# Fitting a minibinder to a helical patch on a cyclase

A proline stands at the start of an alanine-rich helix on the target, a cyclase from Actinomycetota. Together with its neighbors it forms a nonpolar patch flanked by acidic side chains, and an 87-residue minibinder lays its β-strands across this surface. All structures and binding effects described here are computed rather than measured, and may be mistaken.

Target sequence: MGSAEEAVVRRFYEEMNNDRKNEIAAELFSSDHEMHDPQVPGGPGPAGMAAAIAAYQDGVDGHWNIEEMFSAGDRVVVRWTGTGTHVGEMNGIPPTGNTIRVDAISIHRLADGKIAETWQVWDTLGFLQQLGAVPTS

Starting binder sequence: DADVEVELPFPDADGNLEVETAAPPGTSVSFEFDPDTKIGTVKIKNLRRGRVAVIISPDKPGAETVYATVRARDPDDVRIRVARKRR

In silico complex, binder last:
Amino acid sequence: MGSAEEAVVRRFYEEMNNDRKNEIAAELFSSDHEMHDPQVPGGPGPAGMAAAIAAYQDGVDGHWNIEEMFSAGDRVVVRWTGTGTHVGEMNGIPPTGNTIRVDAISIHRLADGKIAETWQVWDTLGFLQQLGAVPTS
Amino acid sequence: DADVEVELPFPDADGNLEVETAAPPGTSVSFEFDPDTKIGTVKIKNLRRGRVAVIISPDKPGAETVYATVRARDPDDVRIRVARKRR
Repeated sequence: MGSAEEAVVRRFYEEMNNDRKNEIAAELFSSDHEMHDPQVPGGPGPAGMAAAIAAYQDGVDGHWNIEEMFSAGDRVVVRWTGTGTHVGEMNGIPPTGNTIRVDAISIHRLADGKIAETWQVWDTLGFLQQLGAVPTS
Repeated sequence: DADVEVELPFPDADGNLEVETAAPPGTSVSFEFDPDTKIGTVKIKNLRRGRVAVIISPDKPGAETVYATVRARDPDDVRIRVARKRR
């Protein structure tokens, strides 16, 4: 149940994000896709998602690690960790070489074989601290 | 702000291309395709900082989808990446 939907979502993480094949965004995301995460500012649809993902790919030499994935109705839920090294400019911050590790949960709504809507929460304060954007003292 | 033009060949296109774009606020993006030369031109106006993404999908089966990004750190530091995938 939901294996085709999970396969589309898995392609997003493994092929688009991890293998850096952003050219497949339109195969995976509907043209009206909405992203509900203010730290992913690319705008709607596959072009918006591709722009946002590219920013993270350029800033962090890393990996989206799927920790668990399951389906409920037309939703696919992914608990994942982002890991890597801060190697490029992110949010105006020059590369630091710092280690990145953040926990995240995303819920993807599938429609017509594509991801139509995404809700995402993740440790954005920890991420900014790892980038050196927030002083510890 | 930078004004940027990117010329992209679409040798297999027959004039019908679907274009999806994303751009920072205040930045405009347009696309024009010349069916005689098979060149698509992406025109970007007022890009100060951020990324423009453009996905251009010819209607024809087997033709290449083109993914292009234009990143500006400032108007004098602009980078362009292009990727293609045949469907």

In the starting model, binder E20, A22, A53 and I55 gather around target P46, A47 and A51. Binder Y67 and K85 lie toward target E23, while several binder arginines face target D58 and E89. Each mutant is made from, and compared with, the baseline, meaning the best design so far.

## The alanine-rich helix and its neighbors

The replacement E20->S, on binder strand 2, is computed to be strongly favorable. The glutamate rests against target S31 and P46, whereas the serine touches P46 and A47 and hydrogen bonds to the A47 backbone. A short hydroxyl side chain probably suits the first turn of a helix, where backbone groups lack their usual partners. Although binder R81 loses its salt bridge to target D58 in this model, the mutant becomes the baseline.

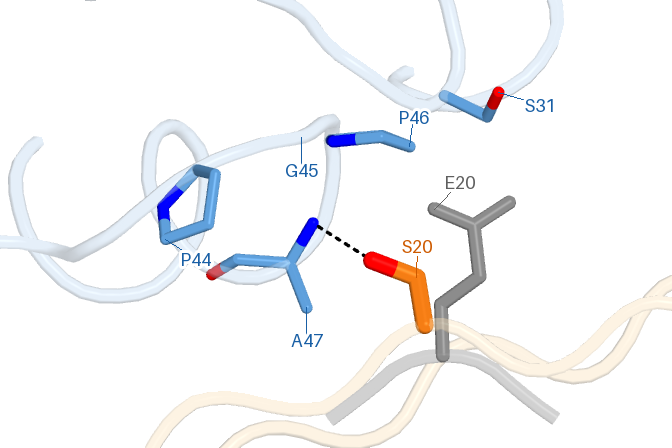
E20->S is shown with the old side chain in gray, the new one in orange, and target S31, P44, G45, P46 and A47 in blue. The close-ups each come from a single predicted structure, whose polar contacts are dashed; some don't hold up in repeat predictions, and the text doesn't count them.

When A53->L on strand 5 is paired with Y67->N on strand 6, predicted affinity decreases sharply. Binder position 53 trades target A47 for A50 while keeping A51. The tyrosine spans target N22, E23 and A50, but the asparagine reaches only E23, bonding to its backbone. Binder A83 and K85 also lose their packing against E23. Either replacement could be responsible, and neither is kept.

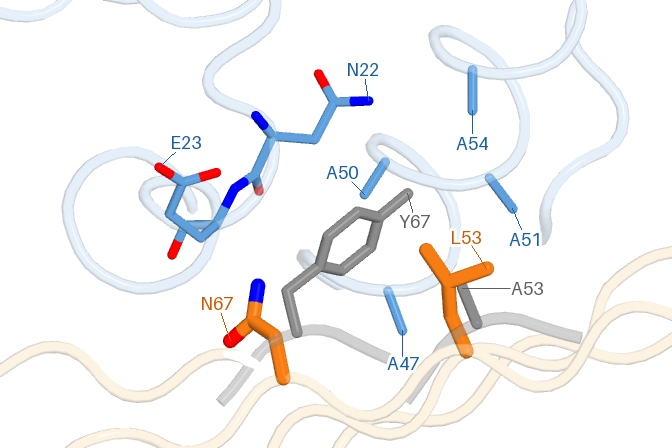
Y67->N and A53->L appear with target N22, E23, A47, A50, A51 and A54.

Predicted affinity increases with S57->T on strand 5 and K85->H on strand 7. Binder position 57 only grazes target A26, before and after. The histidine preserves the lysine's packing on target E23 and I24, exchanges a salt bridge to E27 for a hydrogen bond, and removes a positive charge from beside target R11. The contacts change more at position 85, but the two effects cannot be separated. Both replacements enter the baseline.

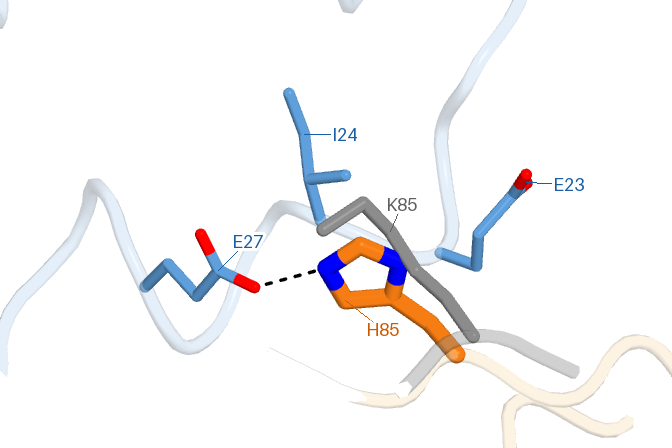
K85->H is drawn beside target E23, I24 and E27.

A53->M, made alone, is computed to be unfavorable. The methionine keeps the alanine's contacts with target A47 and A51 and adds A50, yet binder A83 loses contact with target E23. Extra bulk at this close approach may prop the sheet away from the target, so the baseline retains alanine.

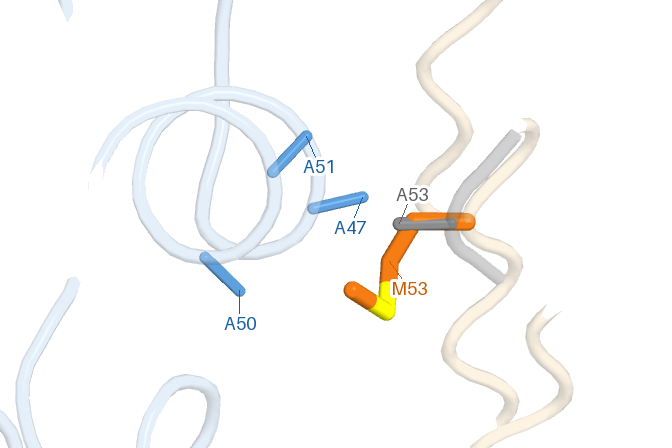
A53->M is shown with target A47, A50 and A51.

With R51->P, also on strand 5, predicted affinity decreases. The arginine lies along target A51 and A54 and ends in a salt bridge to D58, while the proline merely brushes A51. Proline offers neither reach nor charge, and it may also disturb the strand. The arginine stays.

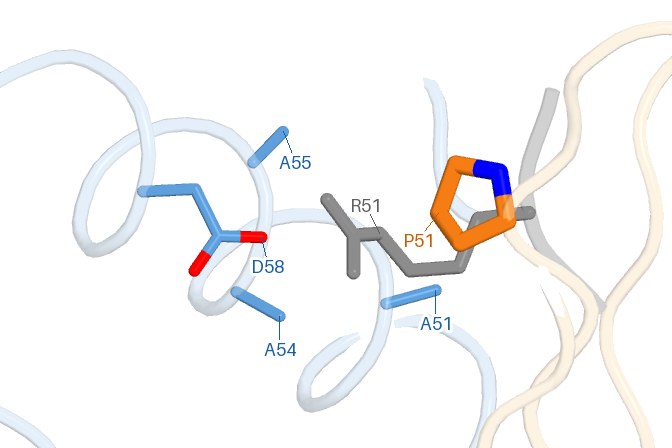
R51->P appears alongside target A51, A54, A55 and D58.

The mutant S20->Y is computed to be highly unfavorable. The serine's contacts with target P46 and A47 disappear, including the backbone hydrogen bond, and the binder adopts a different pose with the tyrosine against target W119. The ring is probably too large for the original site, and serine is retained.

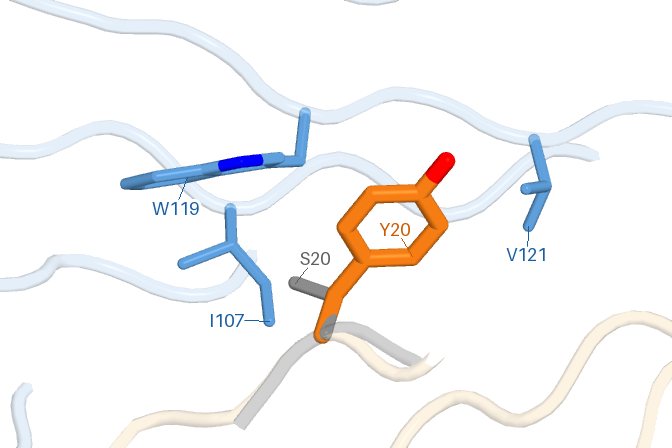
S20->Y is shown near target I107, W119 and V121, with the old binder superimposed on the new pose.

## Between the helices and along the acidic rim

Y67->L increases predicted affinity. The leucine touches the same target residues as the tyrosine, N22, E23 and A50, while binder R51 loses its contact with target A51. These contacts do not explain the gain, though a compact nonpolar side chain may fit more comfortably between the helices. Leucine joins the baseline.

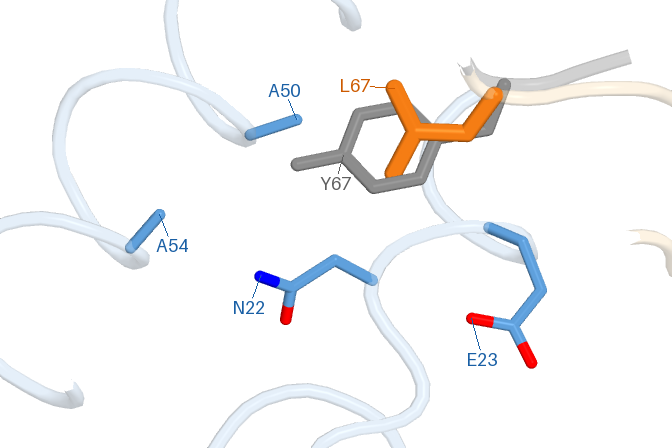
Y67->L is drawn with target N22, E23, A50 and A54.

Combining R51->S with H85->E causes a large decrease in predicted affinity. The serine gives up packing on target A54 and A55 and the salt bridge to D58. The glutamate loses target I24 and E27 and places a negative charge near E23. Both changes plausibly hurt, and a salt bridge gained between binder R73 and target E89 does not compensate. The pair is discarded.

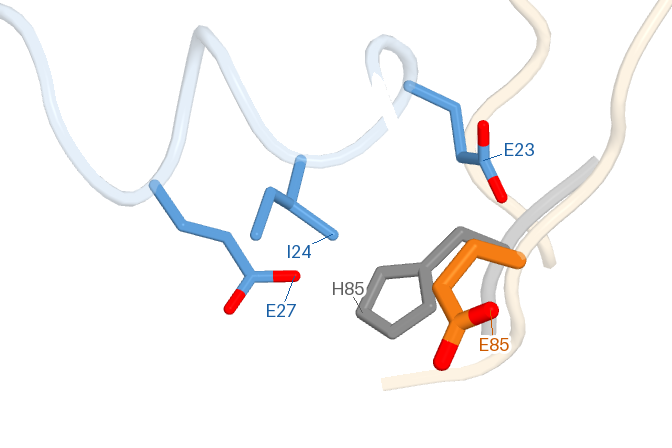
H85->E appears with target E23, I24 and E27.

Predicted affinity decreases steeply for L67->T. Of the leucine's target partners, N22, E23 and A50, the threonine keeps only E23. Threonine generally suits β-strands, but here it seems too short to span the two helices, so leucine remains.

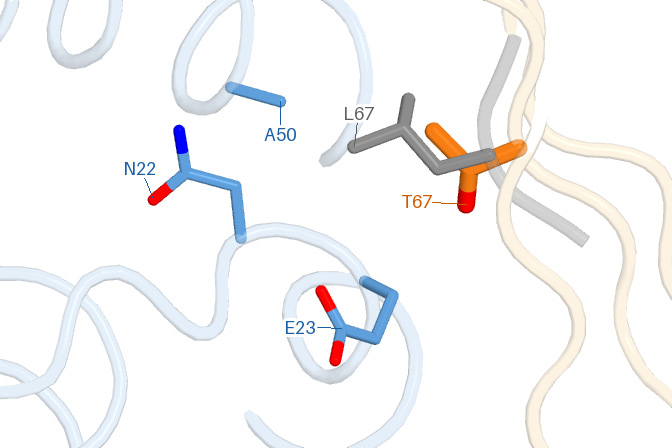
L67->T is shown beside target N22, E23 and A50.

At the same position, L67->K is computed to be very unfavorable. The binder can no longer be placed reliably, so the lysine's contacts are unknown. Nearby target E23 might seem to invite a positive charge, but burying that charge where leucine packs is likely to be costly. The baseline is unchanged.

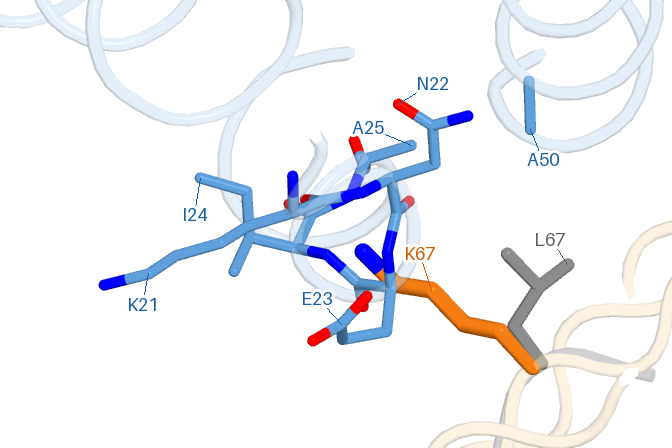
The L67->K mutant is overlaid on the earlier pose, near target K21, N22, E23, I24, A25 and A50.

A22->Y on strand 2, together with L67->K, also greatly decreases predicted affinity. In the baseline, binder A22 touches target A47 and binder L67 bridges the helices, but the mutant yields no trustworthy arrangement to compare. Because the lysine alone has a similar effect, little can be learned about the tyrosine. Neither is carried forward.

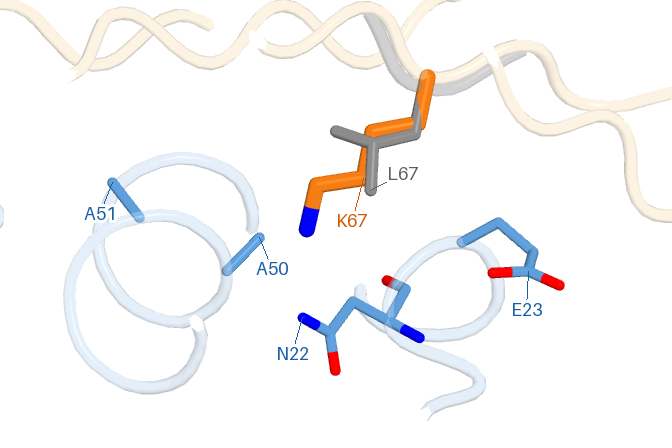
L67->K is shown with target N22, E23, A50 and A51, with the double mutant placed in the earlier pose.

H85->R leaves predicted affinity about the same. The arginine keeps the packing on target E23 and I24 and turns the hydrogen bond to E27 into a salt bridge, but brings its charge near target R11. Attraction and repulsion may roughly cancel. The result also cautions against crediting the earlier gain from S57->T and K85->H simply to removal of a charge. Histidine stays in the baseline.

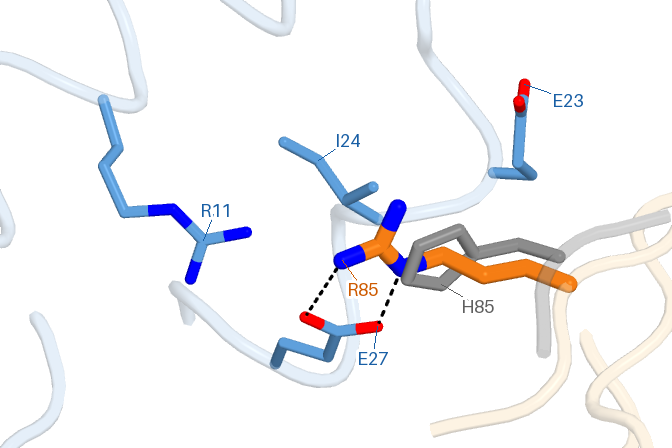
H85->R is drawn among target R11, E23, I24 and E27.

## The D58 edge and the adjoining helical face

R71->L, on strand 6, is computed to be roughly neutral. The baseline arginine only skims target D58 and E89, and the leucine only skims D58, while binder R51 regains contact with target A51. Position 71 appears peripheral, and the replacement is not adopted.

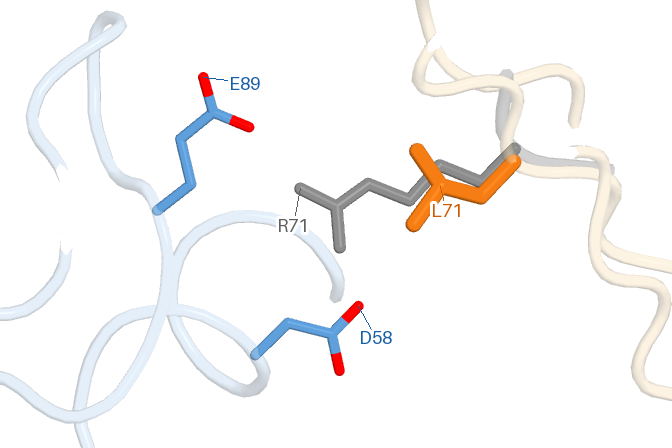
R71->L appears with target D58 and E89.

R51->D decreases predicted affinity. The arginine's packing on target A54 and A55 and its salt bridge to D58 give way to faint contacts with target A51 and A55. Since uncharged proline also does worse here, the lost arginine contacts may be explanation enough, without invoking repulsion. The baseline keeps R51.

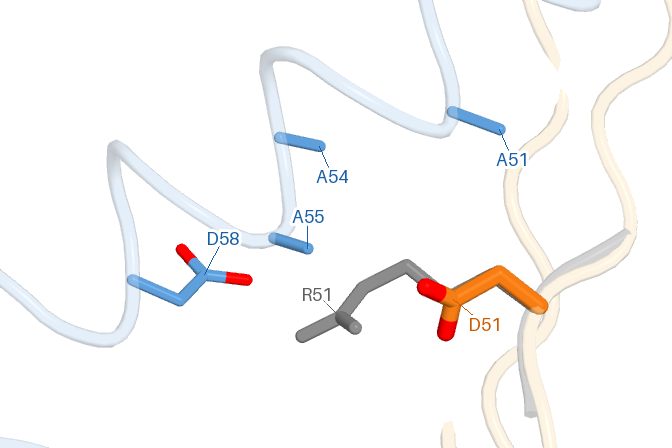
R51->D is shown with target A51, A54, A55 and D58.

The pair S20->F and H85->W is computed to be strongly unfavorable. No dependable pose emerges, so the fate of the histidine's contacts with target E23, I24 and E27 is unknown. Phenylalanine cannot supply the serine's hydrogen bond to target A47, and the S20->Y result suggests that a ring fits poorly there. The tryptophan's own effect is unresolved, and both are dropped.

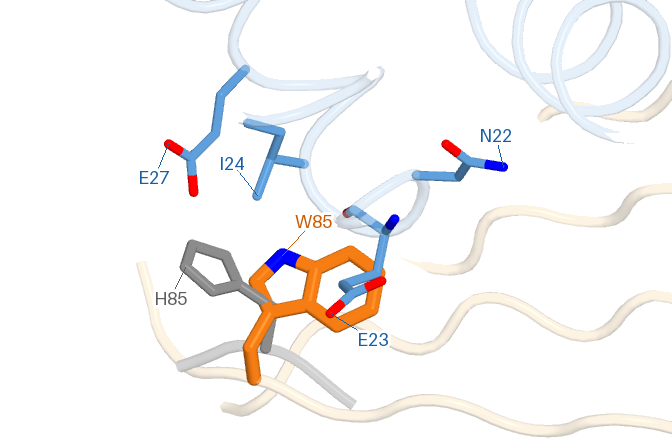
H85->W is drawn near target N22, E23, I24 and E27, with the mutant superimposed on the earlier pose.

For A22->I with R51->E, predicted affinity decreases markedly. The isoleucine keeps target A47 and adds G48, whereas the glutamate loses target A54, A55 and D58 and scarcely reaches A51. Binder A53 also separates from target A47 and A51, and binder R49 loses its salt bridge to target E89. Added bulk, reversed charge or both may lift the sheet off the helix. Neither replacement is kept.

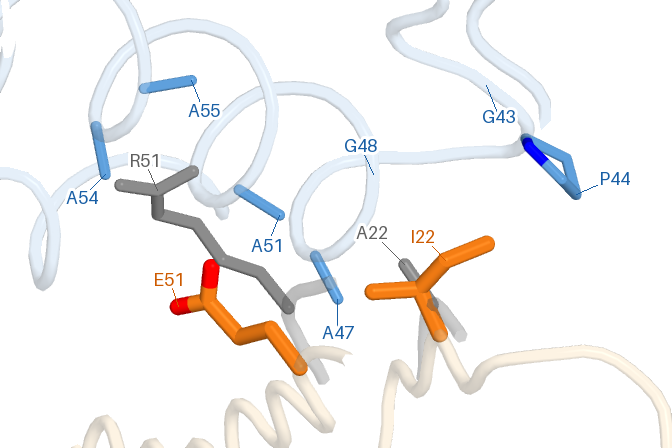
A22->I and R51->E appear with target residues including A47, G48, A51, A54 and A55.

## The whole interface

The best design carries E20->S, S57->T, Y67->L and K85->H. Its predicted affinity is far higher than that of the starting binder, and its interface is modelled with confidence.

Final binder sequence: DADVEVELPFPDADGNLEVSTAAPPGTSVSFEFDPDTKIGTVKIKNLRRGRVAVIITPDKPGAETVLATVRARDPDDVRIRVARHRR

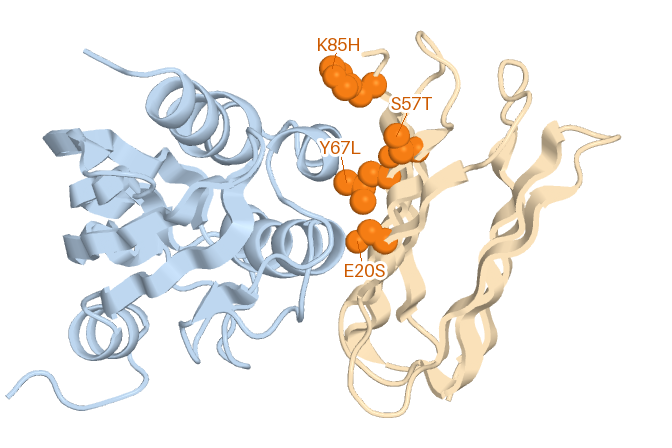
The final complex is shown with the target in pale blue, the binder in pale orange, and side chains that differ from the start as orange spheres.

The predictions favor a binder that lies close against the alanine-rich helix. Serine at binder position 20 bonds to the backbone of target A47, while binder A22, A53 and I55 cover the patch formed by target P46, A47 and A51. At binder position 67, they favor a nonpolar side chain long enough to link target N22 and E23 with A50, leucine being the best of those tried.

Around this center, they favor partners for the target's acids. Binder R51 packs along the helix and pairs with target D58, supported by salt bridges from binder R81 to D58 and from binder R49 to target E89. Either histidine or arginine at binder position 85 can engage target E27. The computed results argue against an aromatic ring at binder position 20, added bulk at 53, a short polar or charged side chain at 67, and loss of the arginine at 51.